The binder covered a patch of the target, a bacterial NlpC/P60 domain-containing protein, where a loop bearing isoleucine, methionine and asparagine ran between a largely nonpolar stretch of helix and a more polar helical face.

Target sequence: MIIMGWNARAAGNWARSHAEPGPTNNCATYVRKAIQAGGVIVMNTRNAKDYGPMLEAAGFRRISSTQPARAGDVVVIQPYAGGHAAGHMAIYDGQDWYSDFKQRDFWGGPGYRSSRPAYQMYRKN

The starting design was a three-helix minibinder of 67 residues: MTPAERAFYELIRAHARSARIALHGTREQFEAALAEFRRASERSEKYGGPFDENARELREVFRRMNQ

In silico complex, binder last:
Amino acid sequence: MIIMGWNARAAGNWARSHAEPGPTNNCATYVRKAIQAGGVIVMNTRNAKDYGPMLEAAGFRRISSTQPARAGDVVVIQPYAGGHAAGHMAIYDGQDWYSDFKQRDFWGGPGYRSSRPAYQMYRKN
Amino acid sequence: MTPAERAFYELIRAHARSARIALHGTREQFEAALAEFRRASERSEKYGGPFDENARELREVFRRMNQ
Repeated sequence: MIIMGWNARAAGNWARSHAEPGPTNNCATYVRKAIQAGGVIVMNTRNAKDYGPMLEAAGFRRISSTQPARAGDVVVIQPYAGGHAAGHMAIYDGQDWYSDFKQRDFWGGPGYRSSRPAYQMYRKN
Repeated sequence: MTPAERAFYELIRAHARSARIALHGTREQFEAALAEFRRASERSEKYGGPFDENARELREVFRRMNQ
């Protein structure tokens, strides 16, 4: 892997081509690898919920959830009561949201979809 | 900012410096940067757990850039 500047389409393409058939509890790993395929190194840490500052250090900035999603956009979703403490991450490929699997929507699963915990969208230009 | 938050941000900065040096630096500069990243990881107990995985990845980047 070579760092050559940000290619959001390559990041989205990596996520789509490597998606598992269903969840594997590896959302942060897959999103981080997708970002790396786009040419950006993001520090790995244990929990998806903590990735905001690391995305910012890599040149992503916070964007409003009212903006239409674009290829390479990343969401960090906080945990909900009764769910896994790690929270969730996903990346948009221009059409669908991906974590370790192709998601039905950006929430990723029924617990997130019903609870709608706090989240933040990130974009690197 | 809490001490834990400060330690976490310093860890992120140390990793970012190591990544830049992996791309553009000498072996000596890179090993020094990794040593600081390790120390920052030790200070950030809450967020420092995967130092070895991050270091391995950075070493792979350095190796590729020097081939």

All structures and outcomes described here were computed, and none was tested in the laboratory.

At the start, binder L11, H15 and F37 gathered around M43 in the target loop, while binder A19 and V61 lay against target I41. Binder F8 and I12 met target P53 and M54, with binder Y9 also reaching P53. Binder Y47 rested on target D50 and made a backbone hydrogen bond to target T45. The binder's third helix supplied the other polar contacts: E53 and E57 formed salt bridges with target R32, E57 hydrogen-bonded to target Q36, and E53 and N54 hydrogen-bonded to target N44. Each variant was made from the incumbent, the best design at that point, and judged against it. All mutations were in the binder.

The first variant, F8→A/F37→V, was predicted to be strongly deleterious. It could not be placed reliably on the target, so its contacts were unknown. Both mutations replaced an aromatic ring with a smaller group, which plausibly left target P53, M54 and M43 less well covered, but their separate effects could not be told apart.

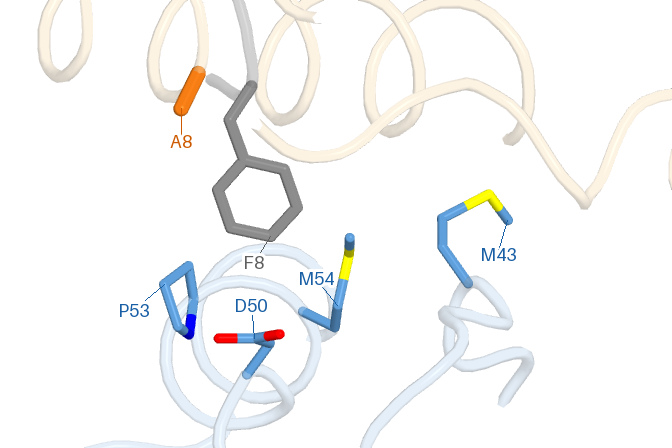
F8→A beside target M43, D50, P53 and M54, with the old side chain in gray, the new one in orange and target residues in blue. Each close-up shows one of several predicted models, with close polar atoms joined by dashes; the text goes by what most predictions agree on, which may be fewer bonds.

With F8→Y/F37→M, predicted binding was greatly reduced, and again no dependable complex emerged. These mutations roughly preserved size, adding a hydroxyl to the ring beside target P53 and M54 and exchanging the ring on target M43 for a flexible thioether. Bulk alone therefore seemed insufficient at one or both positions.

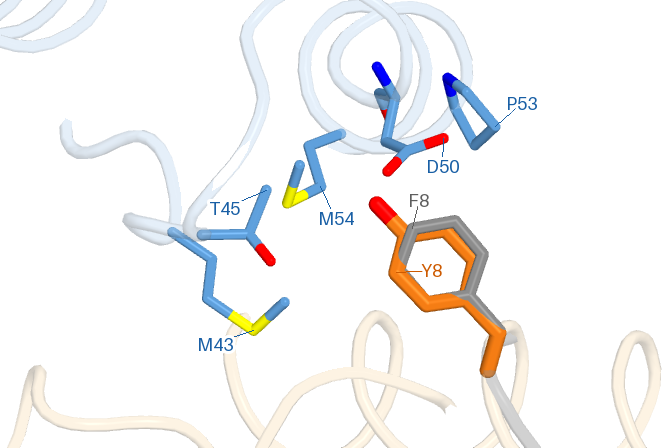
F8→Y, with the variant laid onto the earlier design's pose, near target M43, T45, D50, P53 and M54.

K46→I left predicted binding essentially unchanged. The lysine, in the loop between the binder's second and third helices, had only grazed target R46, and the isoleucine made no lasting contact. Neither removing a positive charge near that arginine nor a new contact between binder H24 and target M4 brought a clear gain, so the starting design remained the incumbent.

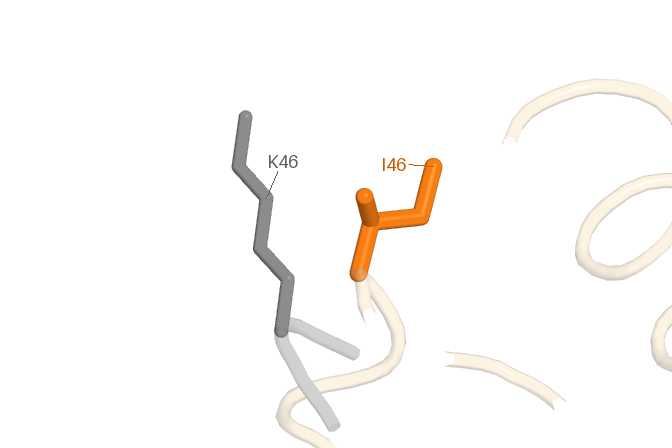
K46→I, with no target residue close enough to be drawn.

H15→Y/Y47→L was expected to reduce affinity sharply. Binder H15 had lain against target M43 and binder Y47 had engaged target T45 and D50, but the variant gave no trustworthy arrangement to compare. A tyrosine may have been too large for the histidine's place beside the target loop, although the paired mutation left this uncertain.

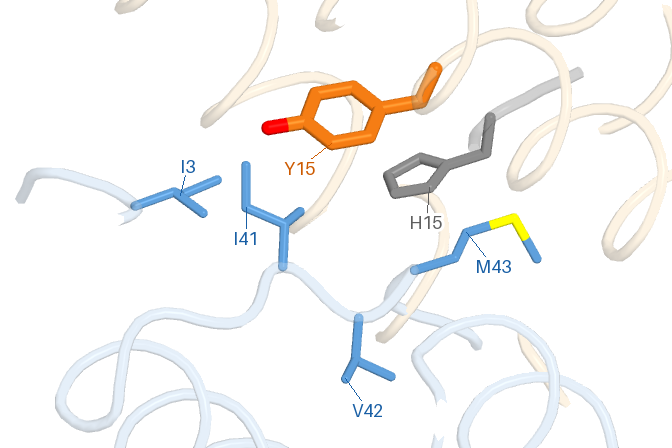
H15→Y, superposed on the earlier design's pose, with target I3, I41, V42 and M43.

R13→L, in the first helix, improved predicted binding and became the incumbent. Neither the arginine nor the leucine held a steady contact with the target, and binder F8 and Y9 actually lost their packing against target P53, so the contacts did not explain the gain. One possibility was that an uncharged, helix-friendly side chain better suited the edge of a hydrophobic binding face.

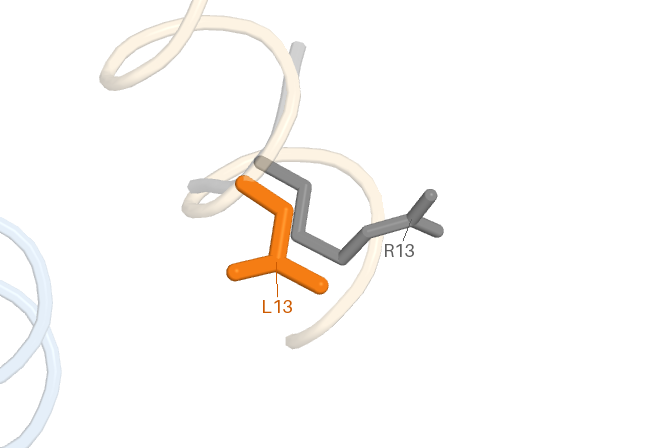
R13→L, with no target residue near enough to appear.

On this new background, H15→V/N54→H was predicted to be highly deleterious. In the incumbent, binder H15 touched target V42 and M43, and binder N54 both packed against target N44 and hydrogen-bonded to its backbone. The variant's placement was too uncertain to read. Valine is shorter than histidine and poorly suited to helices, while an imidazole need not reproduce an amide's hydrogen-bond geometry, so either mutation could have disturbed the fit to the target loop.

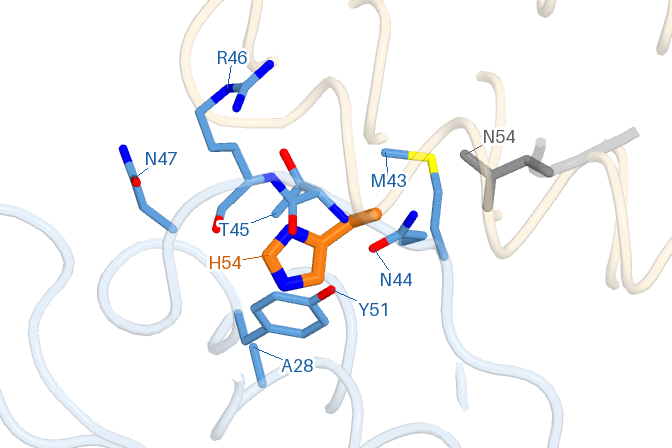
N54→H, overlaid on the earlier design's pose, with target residues including M43, N44, T45 and R46.

R59→I was predicted to be neutral and was not kept. This third-helix position had no persistent contact with the target before or after, consistent with its tolerance of a large change in chemistry. Replacing an arginine with a hydrophobic residue was evidently no general route to improvement.

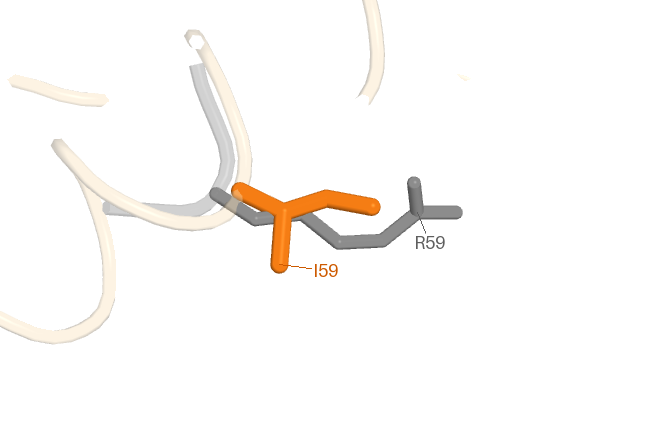
R59→I, with no target residue within drawing distance.

Predicted binding was also about the same after L11→V/M65→F. The valine kept the leucine's contact with target M43, and binder position 65 traded a glancing contact with target I3 for one with target M4. Binder Y47 gained packing on target M43, and binder G48 a backbone hydrogen bond to target R46. These additions yielded no net benefit, and the incumbent stayed.

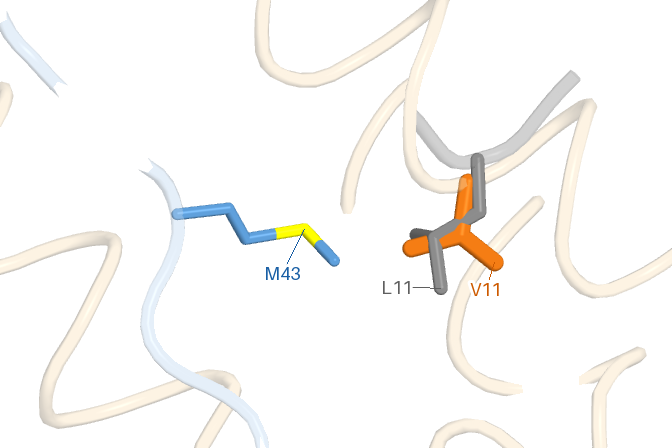
L11→V next to target M43.

For H15→V/M65→Y, a large loss of affinity was expected, and no reliable binding mode was found. Binder M65 had merely brushed target I3, whereas binder H15 sat on target V42 and M43. Since an aromatic residue at position 65 had just been tolerated, and every variant lacking H15 had fared badly, the histidine's loss was the likelier cause, though this pair did not isolate it.

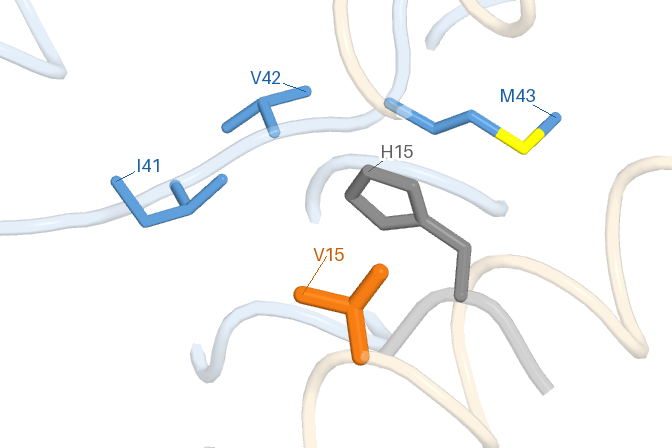
H15→V, laid onto the earlier design's pose, beside target I41, V42 and M43.

L11→Y/P50→V was predicted to be beneficial, and both mutations joined R13→L in the incumbent. The tyrosine retained contact with target M43, offering an aromatic face of the kind that often pairs well with methionine sulfur. At the start of the binder's third helix, the proline had scarcely reached target N44, while the valine packed against target R46, whose long side chain has a nonpolar stem. Binder F8 also regained target P53, and binder I12 and L13 reached target A57. Better packing along the target loop was a reasonable reading, but neither mutation could be credited alone.

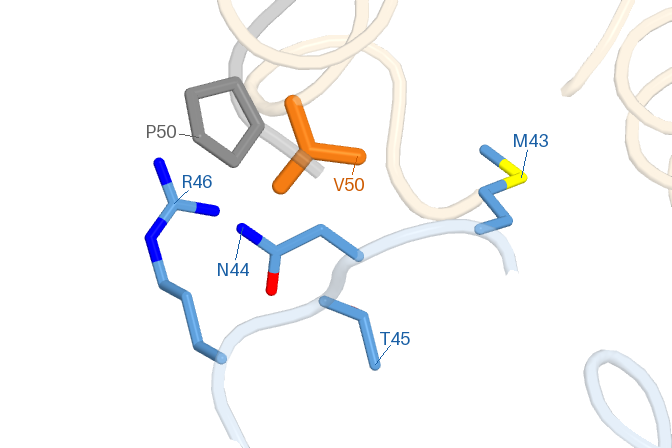
P50→V with target M43, N44, T45 and R46.

F8→Y, now on its own, made no appreciable difference to predicted binding and was not retained. The binder adopted a different pose, in which the tyrosine left target P53, hydrogen-bonded to target K49 and D50, and rested against D50. The new polar contacts may simply have offset the lost packing. This cast suspicion on F37→M in the earlier pair, although the background had since changed.

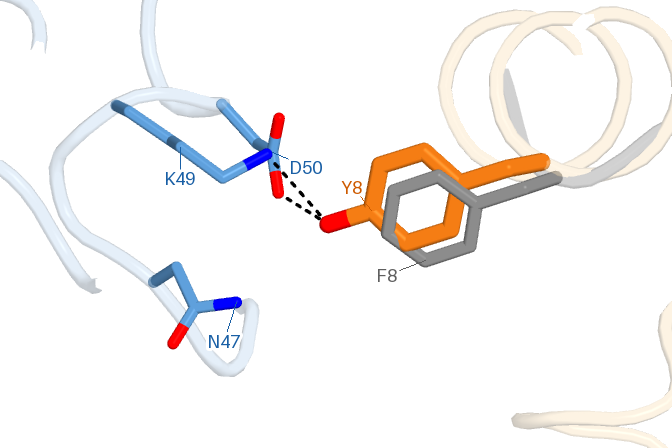
F8→Y, with the old binder laid onto the new pose, near target N47, K49 and D50.

A4→D reduced predicted binding and was dropped. Neither residue, near the start of the first helix, made steady contact with the target. Binder F8 gained target M54 and binder L13 lost target A57, changes that did not clearly account for the result. An indirect effect of the added charge, or of aspartate's lower helix propensity, was possible.

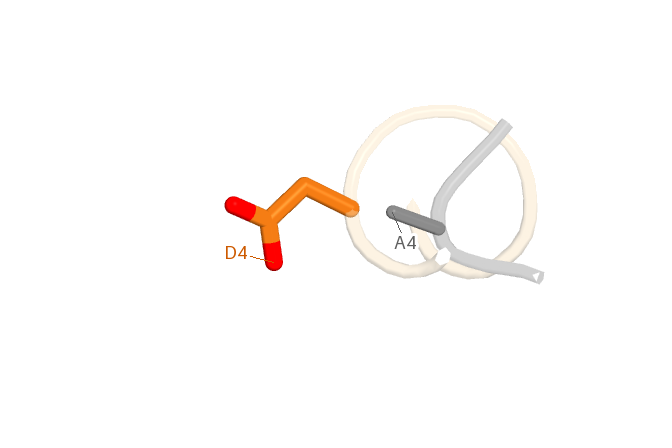
A4→D, with no target residue close enough to show.

Y47→P was predicted to be roughly neutral, leaving the incumbent in place. The tyrosine in the binder's loop had hydrogen-bonded to target D50 and packed against target D50 and M54, and the proline kept none of this. Binder F8 also lost target P53, and binder I12 and L13 lost target A57. The contacts did not explain why so much could be given up, but the result suggested that these interactions were dispensable, and pointed toward H15→Y in the earlier pairing with Y47→L.

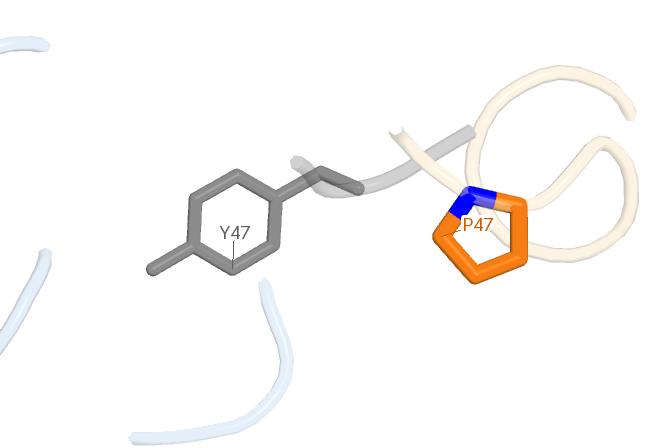
Y47→P, with the old binder superposed on the new pose and no target residue near enough to draw.

With M65→R, predicted binding was effectively unchanged, and the mutation was not carried forward. The methionine, near the binder's C terminus, had only skimmed target M1, and the arginine found no stable partner. The position appeared to be peripheral to the interface.

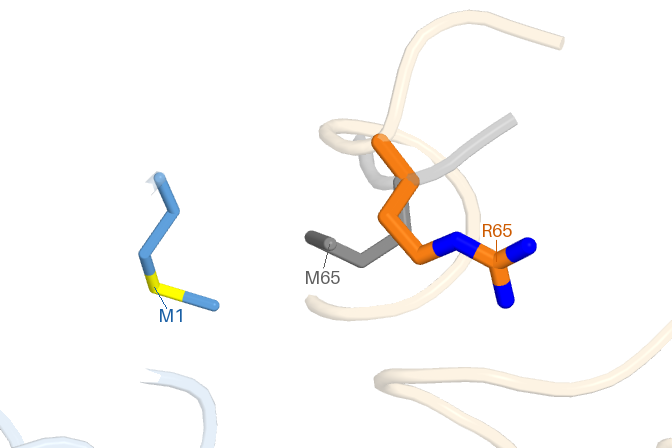
M65→R near target M1.

H15→S was expected to reduce affinity and was set aside. The histidine had spanned target I41 and M43, whereas the small serine reached only M43, and the pose shifted. Binder Y11 moved off target M43 to lie against target T45 and M54 and hydrogen-bond to the backbone of target N44, while binder I12 and L13 lost target A57. This single mutation supported a specific role for the histidine, whose compact, flat ring seemed to seat the first helix against the target loop.

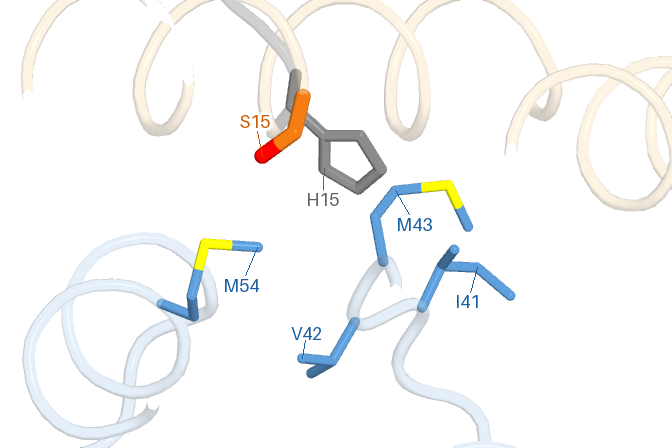
H15→S with target I41, V42, M43 and M54.

F37→Y/R64→E was predicted to be deleterious and was not adopted. The ring at binder position 37, in the second helix, still met target M43, and position 64 had no steady target contact in either form, so the contacts offered no explanation. A hydroxyl in nonpolar surroundings or the charge reversal on the third helix might each have been responsible.

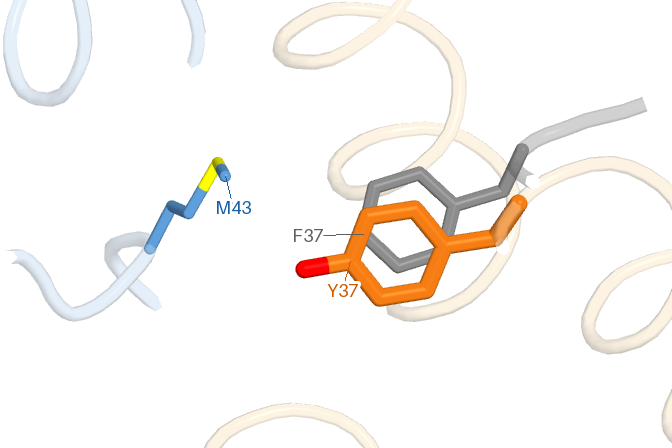
F37→Y against target M43.

The best design overall carried L11→Y/R13→L/P50→V. Its predicted binding was greatly improved over the start, and its interface was modelled with confidence.

Final sequence: MTPAERAFYEYILAHARSARIALHGTREQFEAALAEFRRASERSEKYGGVFDENARELREVFRRMNQ

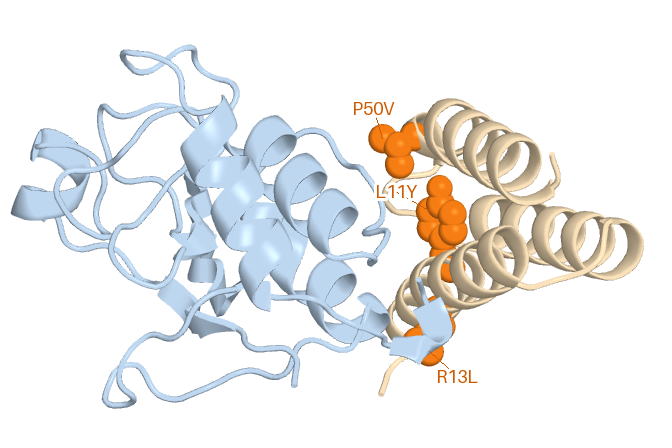
The whole final complex, with the target in pale blue, the binder in pale orange and the side chains that differ from the start as orange spheres.

Taken together, the predictions favored a binder that enclosed target M43 with rings, supplied by Y11, H15 and F37, and covered target I41 with H15 and the nonpolar A19, L23 and V61. Histidine at binder position 15 was the best-supported preference, since every variant that replaced it had reduced predicted binding. The case for phenylalanine at 37 rested on paired mutations, as did the joint benefit of tyrosine at 11 and a valine at 50 against target R46. Leucine was favored over arginine at binder position 13, and in the final model it joined binder I12 and A16 on target A57. On the polar side, binder E53 and N54 hydrogen-bonded to target N44, and binder E57 engaged target R32 and Q36. Acidic and amide side chains suited those partners, though none was tested alone.

Binder positions 8, 46, 47, 59 and 65 each accepted at least one substitution without a clear predicted gain or loss. The predictions argued against replacing binder H15 or placing aspartate at position 4 and, less directly, against altering binder F37 or N54 or reversing the charge at position 64. They also gave little reason to pursue extra hydrogen bonds at the rim of the site, and favored preserving the close fit around target I41, M43 and N44.